# Fitting a minibinder to a DUF2190 family protein

The target is a DUF2190 family protein from Alphaproteobacteria, and the sequence shown may be a single domain of it.

Target sequence: MAYLSKDLSVLAYANGFTLWHYITPDAAATVDTTGYFNAAVDMLRTGDIIIANVDTATTPKAGLFLVSAAAGGVVDVNDMTQVGAANAD

Starting minibinder, 91 residues: SRLRRLHRRVFRVMVRAQGYFSADEKLRVKRRFRRAADAADAYDGSAASRDRARLLLLQFAMELYDALEEHFPPDSALLRRQRRLMRAILQ

Computed backbone of the complex, before any changes:
């Protein structure tokens, strides 16, 4: 369970802001571990938002990560803000 | 312009390496190249057209990086160059 560069996509760029998508079988708590995205440090910048699909092999969840730091070869993101309330369908 | 110079540099990486690519990799990379070229041709000096050209060039560069990664190690001169190009596109 580790970052895969092919699973990160750029969705939009405007005014220095970049919006990304990331998809993974990893859990949100694995993804928000400091350094998880270090291989992308050349592209990710503080203030970018990553729309994420996590836990894709089990009970898929979706949310937003904020890139909180991207310097010195290290990327840090905040905990995922999960989207979509529980639905009994 | 700076984006046109970066576009040429990414294109040269594609030309140098495409002989290693599978048919599927070639198709995905060339599709992104065409979209990036179209966005570069549509550039009209406005901020919106510059941001679009930058986006499409980055998408091309990232698709190319993914293809290169299947054939070259991350510490190779070629992949290091490609990462520097992707950083430059965002500046």
């Amino acid at each position: 369970m580790a970052y895969l560069s092919k699973d990160l996509s750029v969705l939009a760029y405007a005014n220095g802001f970049t919006l990304w998508h990331y998809i993974t079988p990893d859990a949100a708590a694995t993804v928000d571990t400091t350094g998880y995205f270090n291989a992308a440090v050349d592209m990710l910048r503080t203030g970018d938002i990553i729309i994420a699909n996590v836990d894709t092999a089990t009970t898929p969840k979706a949310g937003l990560f904020l890139v909180s730091a991207a310097a010195g070869g290290v990327v840090d993101v905040n905990d995922m803000t999960q989207v979509g309330a529980a639905n009994a369908d | 312009s700076r984006l046109r110079r970066l576009h040429r540099r990414v294109f040269r990486v594609m030309v140098r390496a495409q002989g290693y690519f599978s048919a599927d990799e070639k198709l995905r990379v060339k599709r992104r190249f065409r979209r990036a070229a179209d966005a570069a041709d549509a550039y009209d000096g406005s901020a919106a057209s510059r941001d679009r050209a930058r986006l499409l060039l980055l998408q091309f560069a990232m698709e190319l990086y993914d293809a290169l990664e299947e054939h070259f190690p991350p510490d190779s001169a070629l992949l290091r160059r490609q990462r520097r190009l992707m950083r430059a596109i965002l500046q």

The site centers on a largely hydrophobic target strand, Leu8 to Ala14, with Trp20 nearby. Target Ser5 and Lys6 precede the strand, Asn15 follows it, and Asp42, Met43 and Arg45 form an adjoining patch. The binder lays helix 3 along the strand and helix 4 against the patch.

All structures and binding outcomes here are predictions from a modeled interface, not measurements. Each step makes one mutation in the binder and is compared with the working design, the best one so far.

## The Asn15 loop, the strand and Asp42

Q: Binder Asp51, on helix 3, rests against target Tyr13 and Ala14 and hydrogen-bonds to the backbone of Asn15. What does D51N do?

A: Predicted affinity falls, and Asp51 stays. Asn51 only grazes those three residues and lacks the hydrogen bond, suggesting that the carboxylate holds the loop better in this version of the binder.

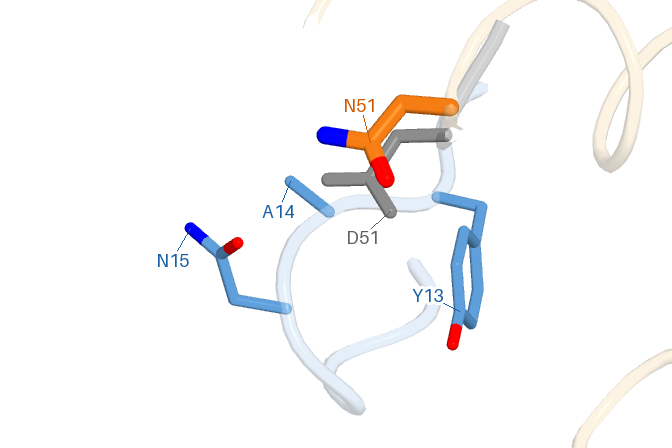
D51N beside target Tyr13, Ala14 and Asn15, with the old side chain gray, the new one orange and target residues blue. Dashes in these pictures mark polar contacts in a single prediction; only those that persist from model to model count as bonds in the text.

Q: Binder Arg83, on helix 4, makes only glancing contact with target Asp42. How does R83S fare?

A: The mutant is predicted to bind far more weakly and is dropped. It has no reliable modeled placement. Losing a positive charge near Asp42 may matter, but so faint a contact does not explain the size of the effect.

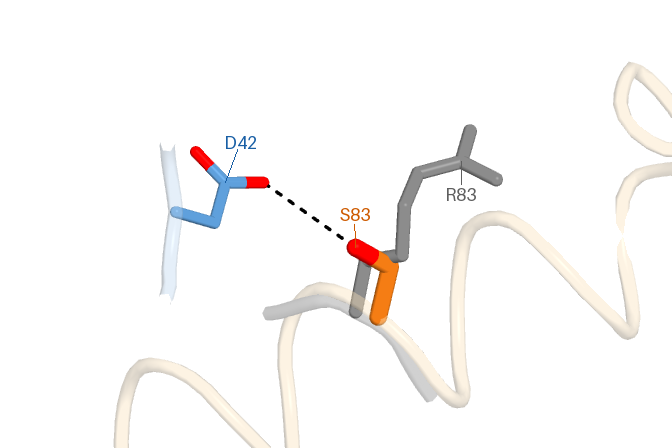
R83S near target Asp42.

Q: What happens when D51S shortens the binder side chain that meets target Tyr13, Ala14 and Asn15?

A: Predicted affinity falls sharply, so Asp51 remains. The binder cannot be placed with confidence; serine may be too short to reach the loop backbone.

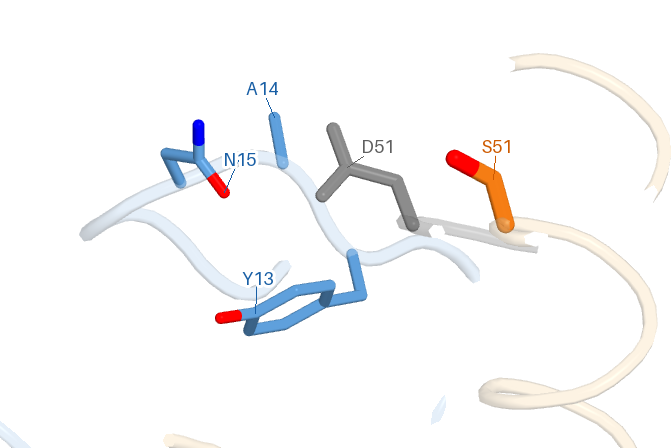
D51S with target Tyr13, Ala14 and Asn15.

Q: Binder Leu55, on helix 3, lies across target Val10, Ala12 and Tyr13. What follows from L55M?

A: The mutation is computed to be unfavorable and is set aside. Met55 touches Ala12 and Tyr13, but both it and binder Gln59 lose their packing on Val10. Leucine's branched tip probably fits this surface better.

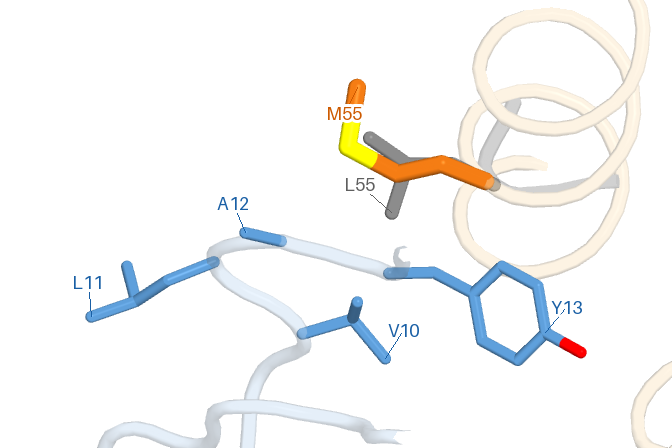
L55M along target Val10, Leu11, Ala12 and Tyr13.

Q: D51E keeps the charge of binder Asp51 but lengthens its reach toward target Tyr13, Ala14 and Asn15. What is the result?

A: Much weaker binding is predicted, and the starting sequence remains the working design. No dependable bound arrangement emerges. Taken with serine, this suggests that length matters here.

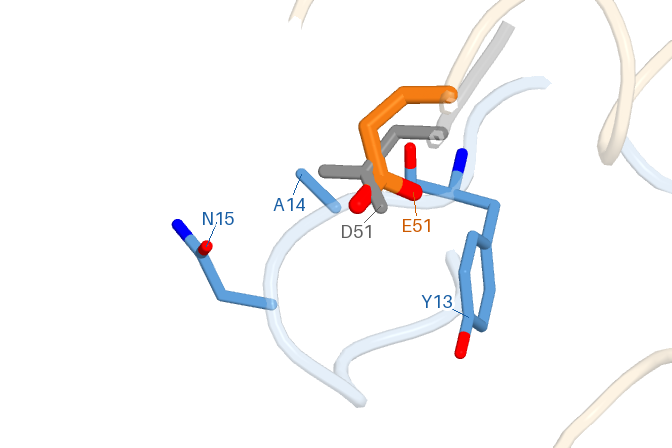
D51E with target Tyr13, Ala14 and Asn15.

## The Ser5 and Lys6 edge

Q: Binder Glu69, on helix 3, hydrogen-bonds to target Ser5. What does the neutral amide of E69Q do?

A: It is computed to be strongly unfavorable, and Glu69 stays. Gln69 still bonds to Ser5, so the contacts leave the loss unexplained, though a charged acceptor may make the stronger bond.

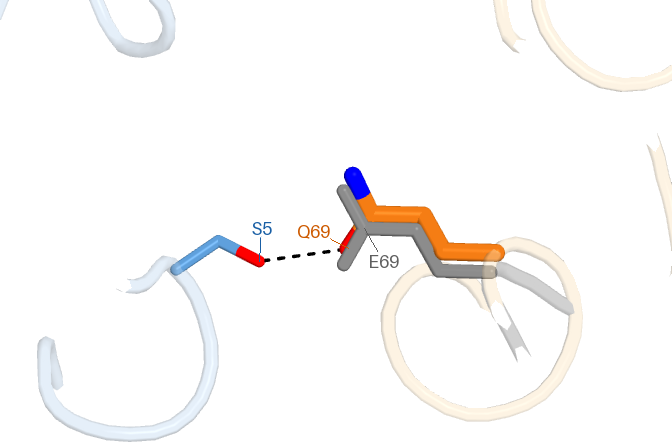
E69Q beside target Ser5.

Q: Binder Asp66, on helix 3, leans on target Lys6. How does D66N compare?

A: Predicted affinity rises, and D66N joins the working design. Asn66 keeps the Lys6 contact and adds a hydrogen bond to target Ser5, while binder Met62 gains contact with target Leu8. Removing a charge from this acidic stretch of helix may help it settle, despite the nearby lysine.

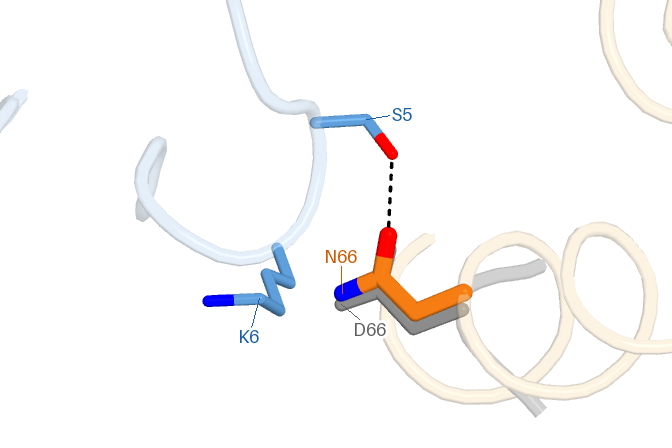
D66N with target Ser5 and Lys6.

## Tyr13 and the strand backbone

Q: Binder Arg54, on helix 3, sits against target Tyr13. What comes of R54I?

A: The mutant is predicted to bind more tightly and becomes the working design. Ile54 also contacts Tyr13, although binder Leu90 loses a contact with target Trp20. A compact hydrophobic group plausibly suits the ring better than a flexible, charged one.

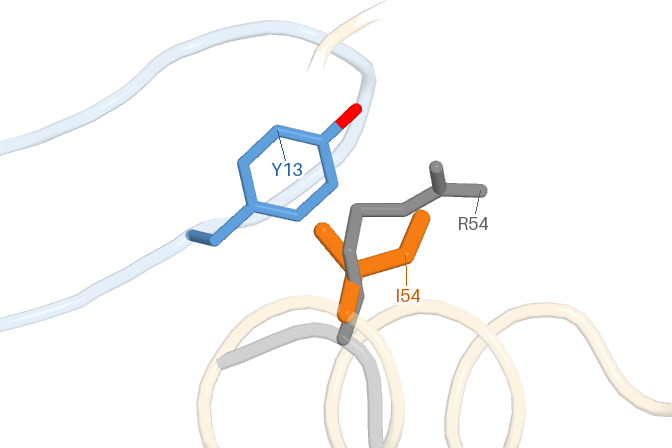
R54I against target Tyr13.

Q: Binder Asp51 still touches target Tyr13 and Ala14 and bonds to the Asn15 backbone. What does D51N do alongside D66N+R54I?

A: Predicted affinity is about level, and Asp51 is retained. This time Asn51 preserves those contacts and adds a hydrogen bond to Asn15, while binder Met62 loses target Leu8. The cost of this mutation seems to depend on the surrounding sequence.

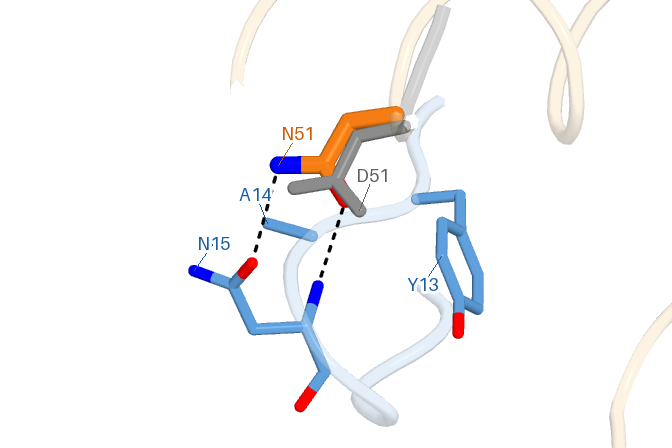
D51N with target Tyr13, Ala14 and Asn15.

Q: Binder Gln59, on helix 3, touches target Val10 and hydrogen-bonds to its backbone. How does Q59R fare?

A: It is computed to be roughly neutral and is not adopted. Arg59 keeps both interactions and also bonds to the backbone of target Leu11. The cost of ordering a longer side chain may cancel that gain.

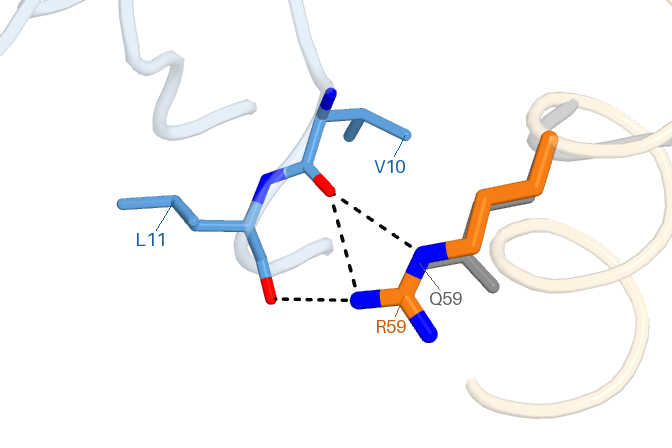
Q59R beside target Val10 and Leu11.

## The Met43 patch and the ends of the strand

Q: Binder Leu90, on helix 4, contacts target Tyr13 and Met43, and its backbone hydrogen-bonds to Arg45. What does L90Y do?

A: Predicted affinity falls steeply, so Leu90 stays. Tyr90 touches all three residues and bonds to target Thr18 and the Met43 backbone, but the bond to Arg45 is gone. Binder Leu58 and Gln59 also lose packing on target Val10, as does Met62 on Ser9. The larger ring probably pries helix 3 from the strand.

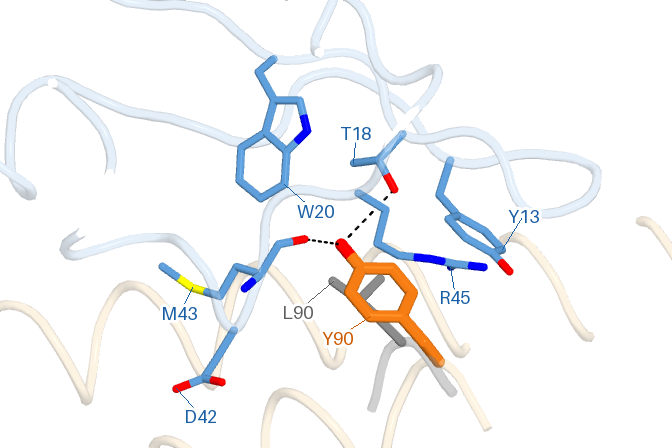
L90Y among target Tyr13, Thr18, Trp20, Asp42, Met43 and Arg45.

Q: Binder Asn66 bonds to target Ser5 and rests on Lys6. What is the effect of N66H?

A: The mutant is predicted to bind more weakly and is discarded. His66 touches both residues and bonds to the Ser5 backbone, but binder Met62 loses target Leu8 and Ser9. The rigid ring may disturb packing one turn away.

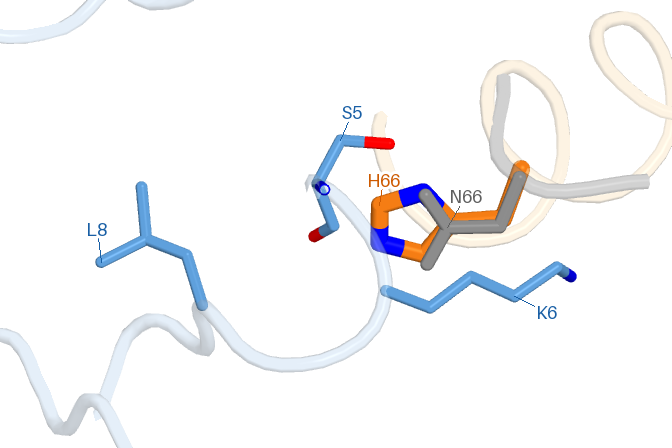
N66H with target Ser5, Lys6 and Leu8.

Q: Binder Met86, on helix 4, lies against target Met43. How does M86Q compare?

A: The mutation is computed to be favorable and is carried forward. Gln86 maintains the Met43 contact, and binder Tyr65 now reaches target Ser5. Glutamine has a similar unbranched shape, and its polar tip may suit a partly exposed spot.

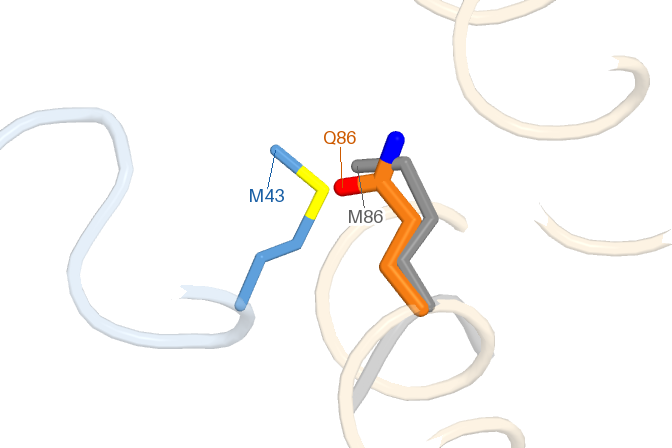
M86Q against target Met43.

Q: With D66N+R54I+M86Q in place, binder Asp51 still meets target Tyr13, Ala14 and the Asn15 backbone. What does D51N do here?

A: Predicted affinity hardly moves, and Asp51 stays. Asn51 again holds these contacts and adds a bond to Asn15. In this setting, size appears to count for more than charge.

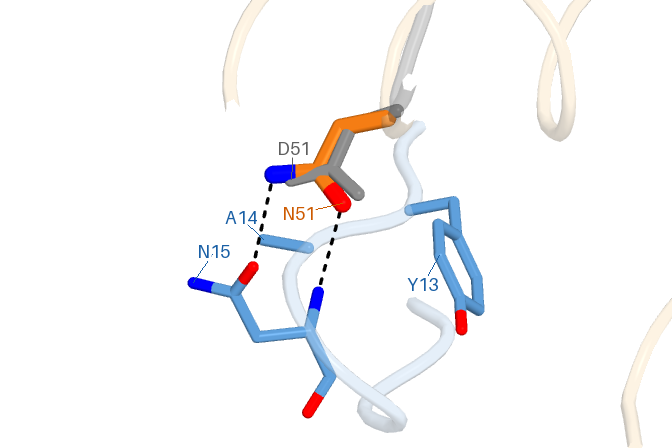
D51N beside target Tyr13, Ala14 and Asn15.

## Across the two binder helices

Q: Binder Ala67, on helix 3, has no lasting contact with the target. What follows from A67I?

A: The mutant is predicted to bind about equally well, and alanine is kept. Ile67 likewise forms no steady contact, which probably explains the indifference.

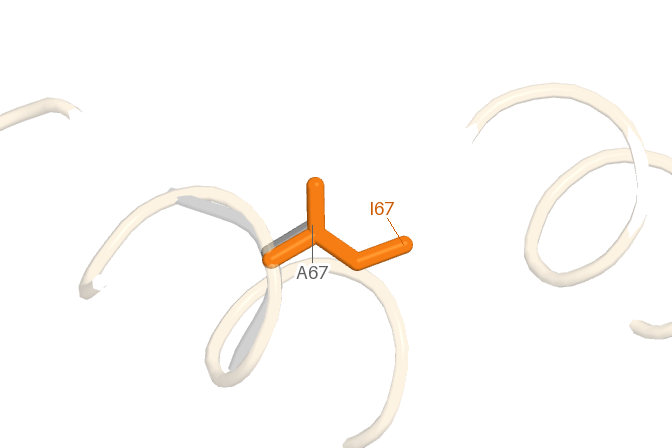
A67I, with no target residue close enough to be drawn.

Q: Binder Gln59 both touches target Val10 and bonds to its backbone. What happens with Q59F?

A: It is computed to be highly unfavorable and is rejected. Phe59 touches Val10 but cannot make the hydrogen bond; binder Met62 also loses target Leu8, and binder Tyr65 loses Ser5. Since arginine is tolerated, this position seems to need a hydrogen-bond donor.

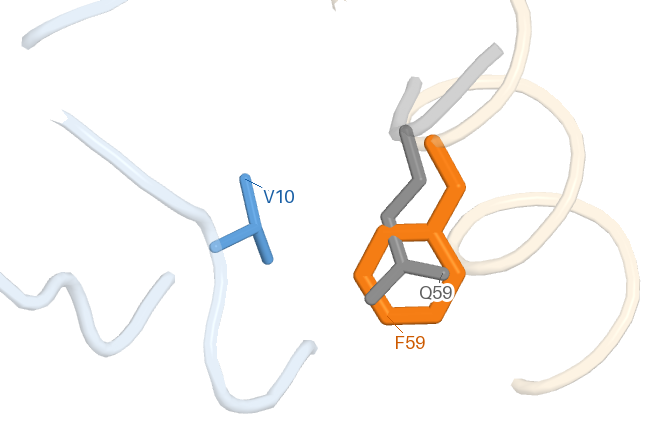
Q59F beside target Val10.

Q: Binder Gln86 rests on target Met43. How does Q86I fare?

A: Predicted affinity falls a long way, and Gln86 remains. Ile86 still meets Met43. Binder Leu55 gains target Tyr13, binder Tyr65 gains Met43, and binder Glu70 forms a salt bridge with target Lys6. However, binder Met62 loses target Leu8, Ser9 and Val10, suggesting that branching near the backbone tilts the binder off the strand.

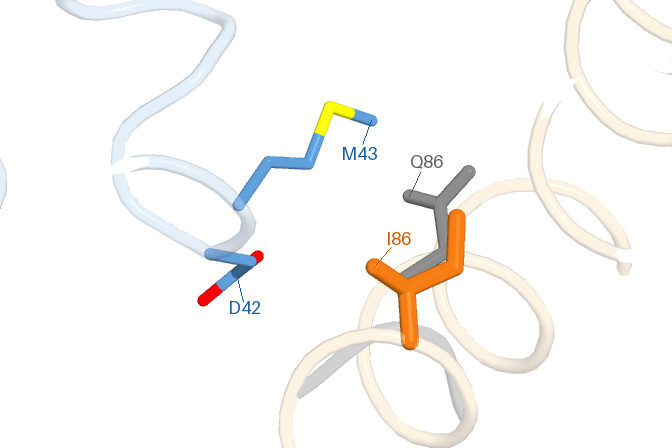
Q86I near target Asp42 and Met43.

Q: Binder Asn66 hydrogen-bonds to target Ser5 and touches Lys6. What does the nonpolar N66I do?

A: Predicted affinity is essentially unchanged, and Asn66 is retained. Ile66 contacts both residues without a hydrogen bond. The earlier gain from D66N may therefore owe more to removing the charge than to adding that bond.

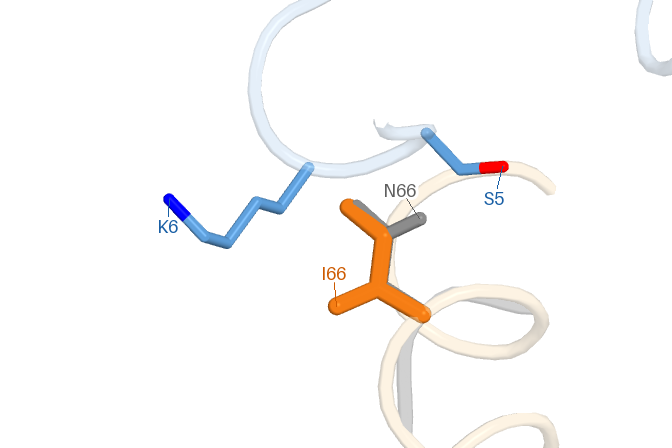
N66I with target Ser5 and Lys6.

Q: In the working design, binder Leu55 covers target Val10 and Ala12. What comes of L55S?

A: The mutant is predicted to bind much more weakly, so Leu55 stays. Ser55 merely brushes the strand from Val10 to Tyr13, and binder Gln59 loses its bond to the Val10 backbone. As with methionine, the result suggests that leucine both covers the strand and helps position Gln59.

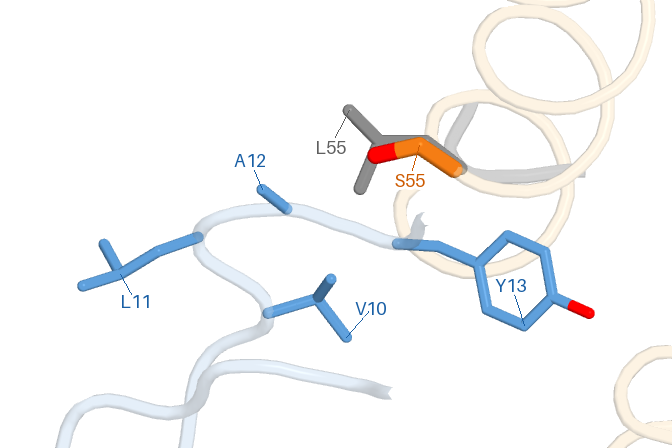
L55S along target Val10, Leu11, Ala12 and Tyr13.

## The whole interface

The best design carries R54I+D66N+M86Q. It is predicted to bind far more tightly than the start, and its modeled interface is confident.

Final sequence: SRLRRLHRRVFRVMVRAQGYFSADEKLRVKRRFRRAADAADAYDGSAASRDRAILLLLQFAMELYNALEEHFPPDSALLRRQRRLQRAILQ

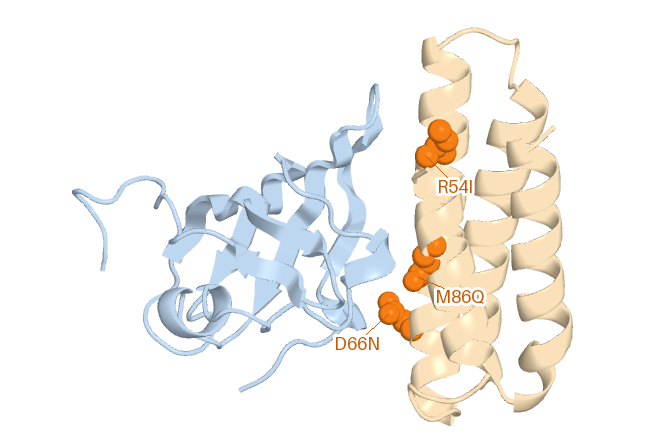
The final complex, with the target pale blue, the binder pale orange and side chains that differ from the start as orange spheres.

Along the target strand, the predictions favor hydrophobic binder residues: Ile54 on Tyr13 and Leu55 on Val10 and Ala12. Binder Leu58 and Met62, neither varied here, cover target Val10 and Trp20. Polar anchors complete helix 3: aspartate at 51 (or asparagine in the later designs), a donor such as glutamine or arginine at 59, and glutamate at 69. Position 66 does best with uncharged asparagine or isoleucine.

On helix 4, the predictions favor Gln86 and Leu90 against target Met43, with Arg83 and the untested Arg87 forming salt bridges to target Asp42. They argue against changing the length at 51, methionine or serine at 55, rings at 59, 66 or 90, glutamine at 69, serine at 83 and isoleucine at 86. In these models, new contacts elsewhere do not make up for loosening helix 3 from target Val10.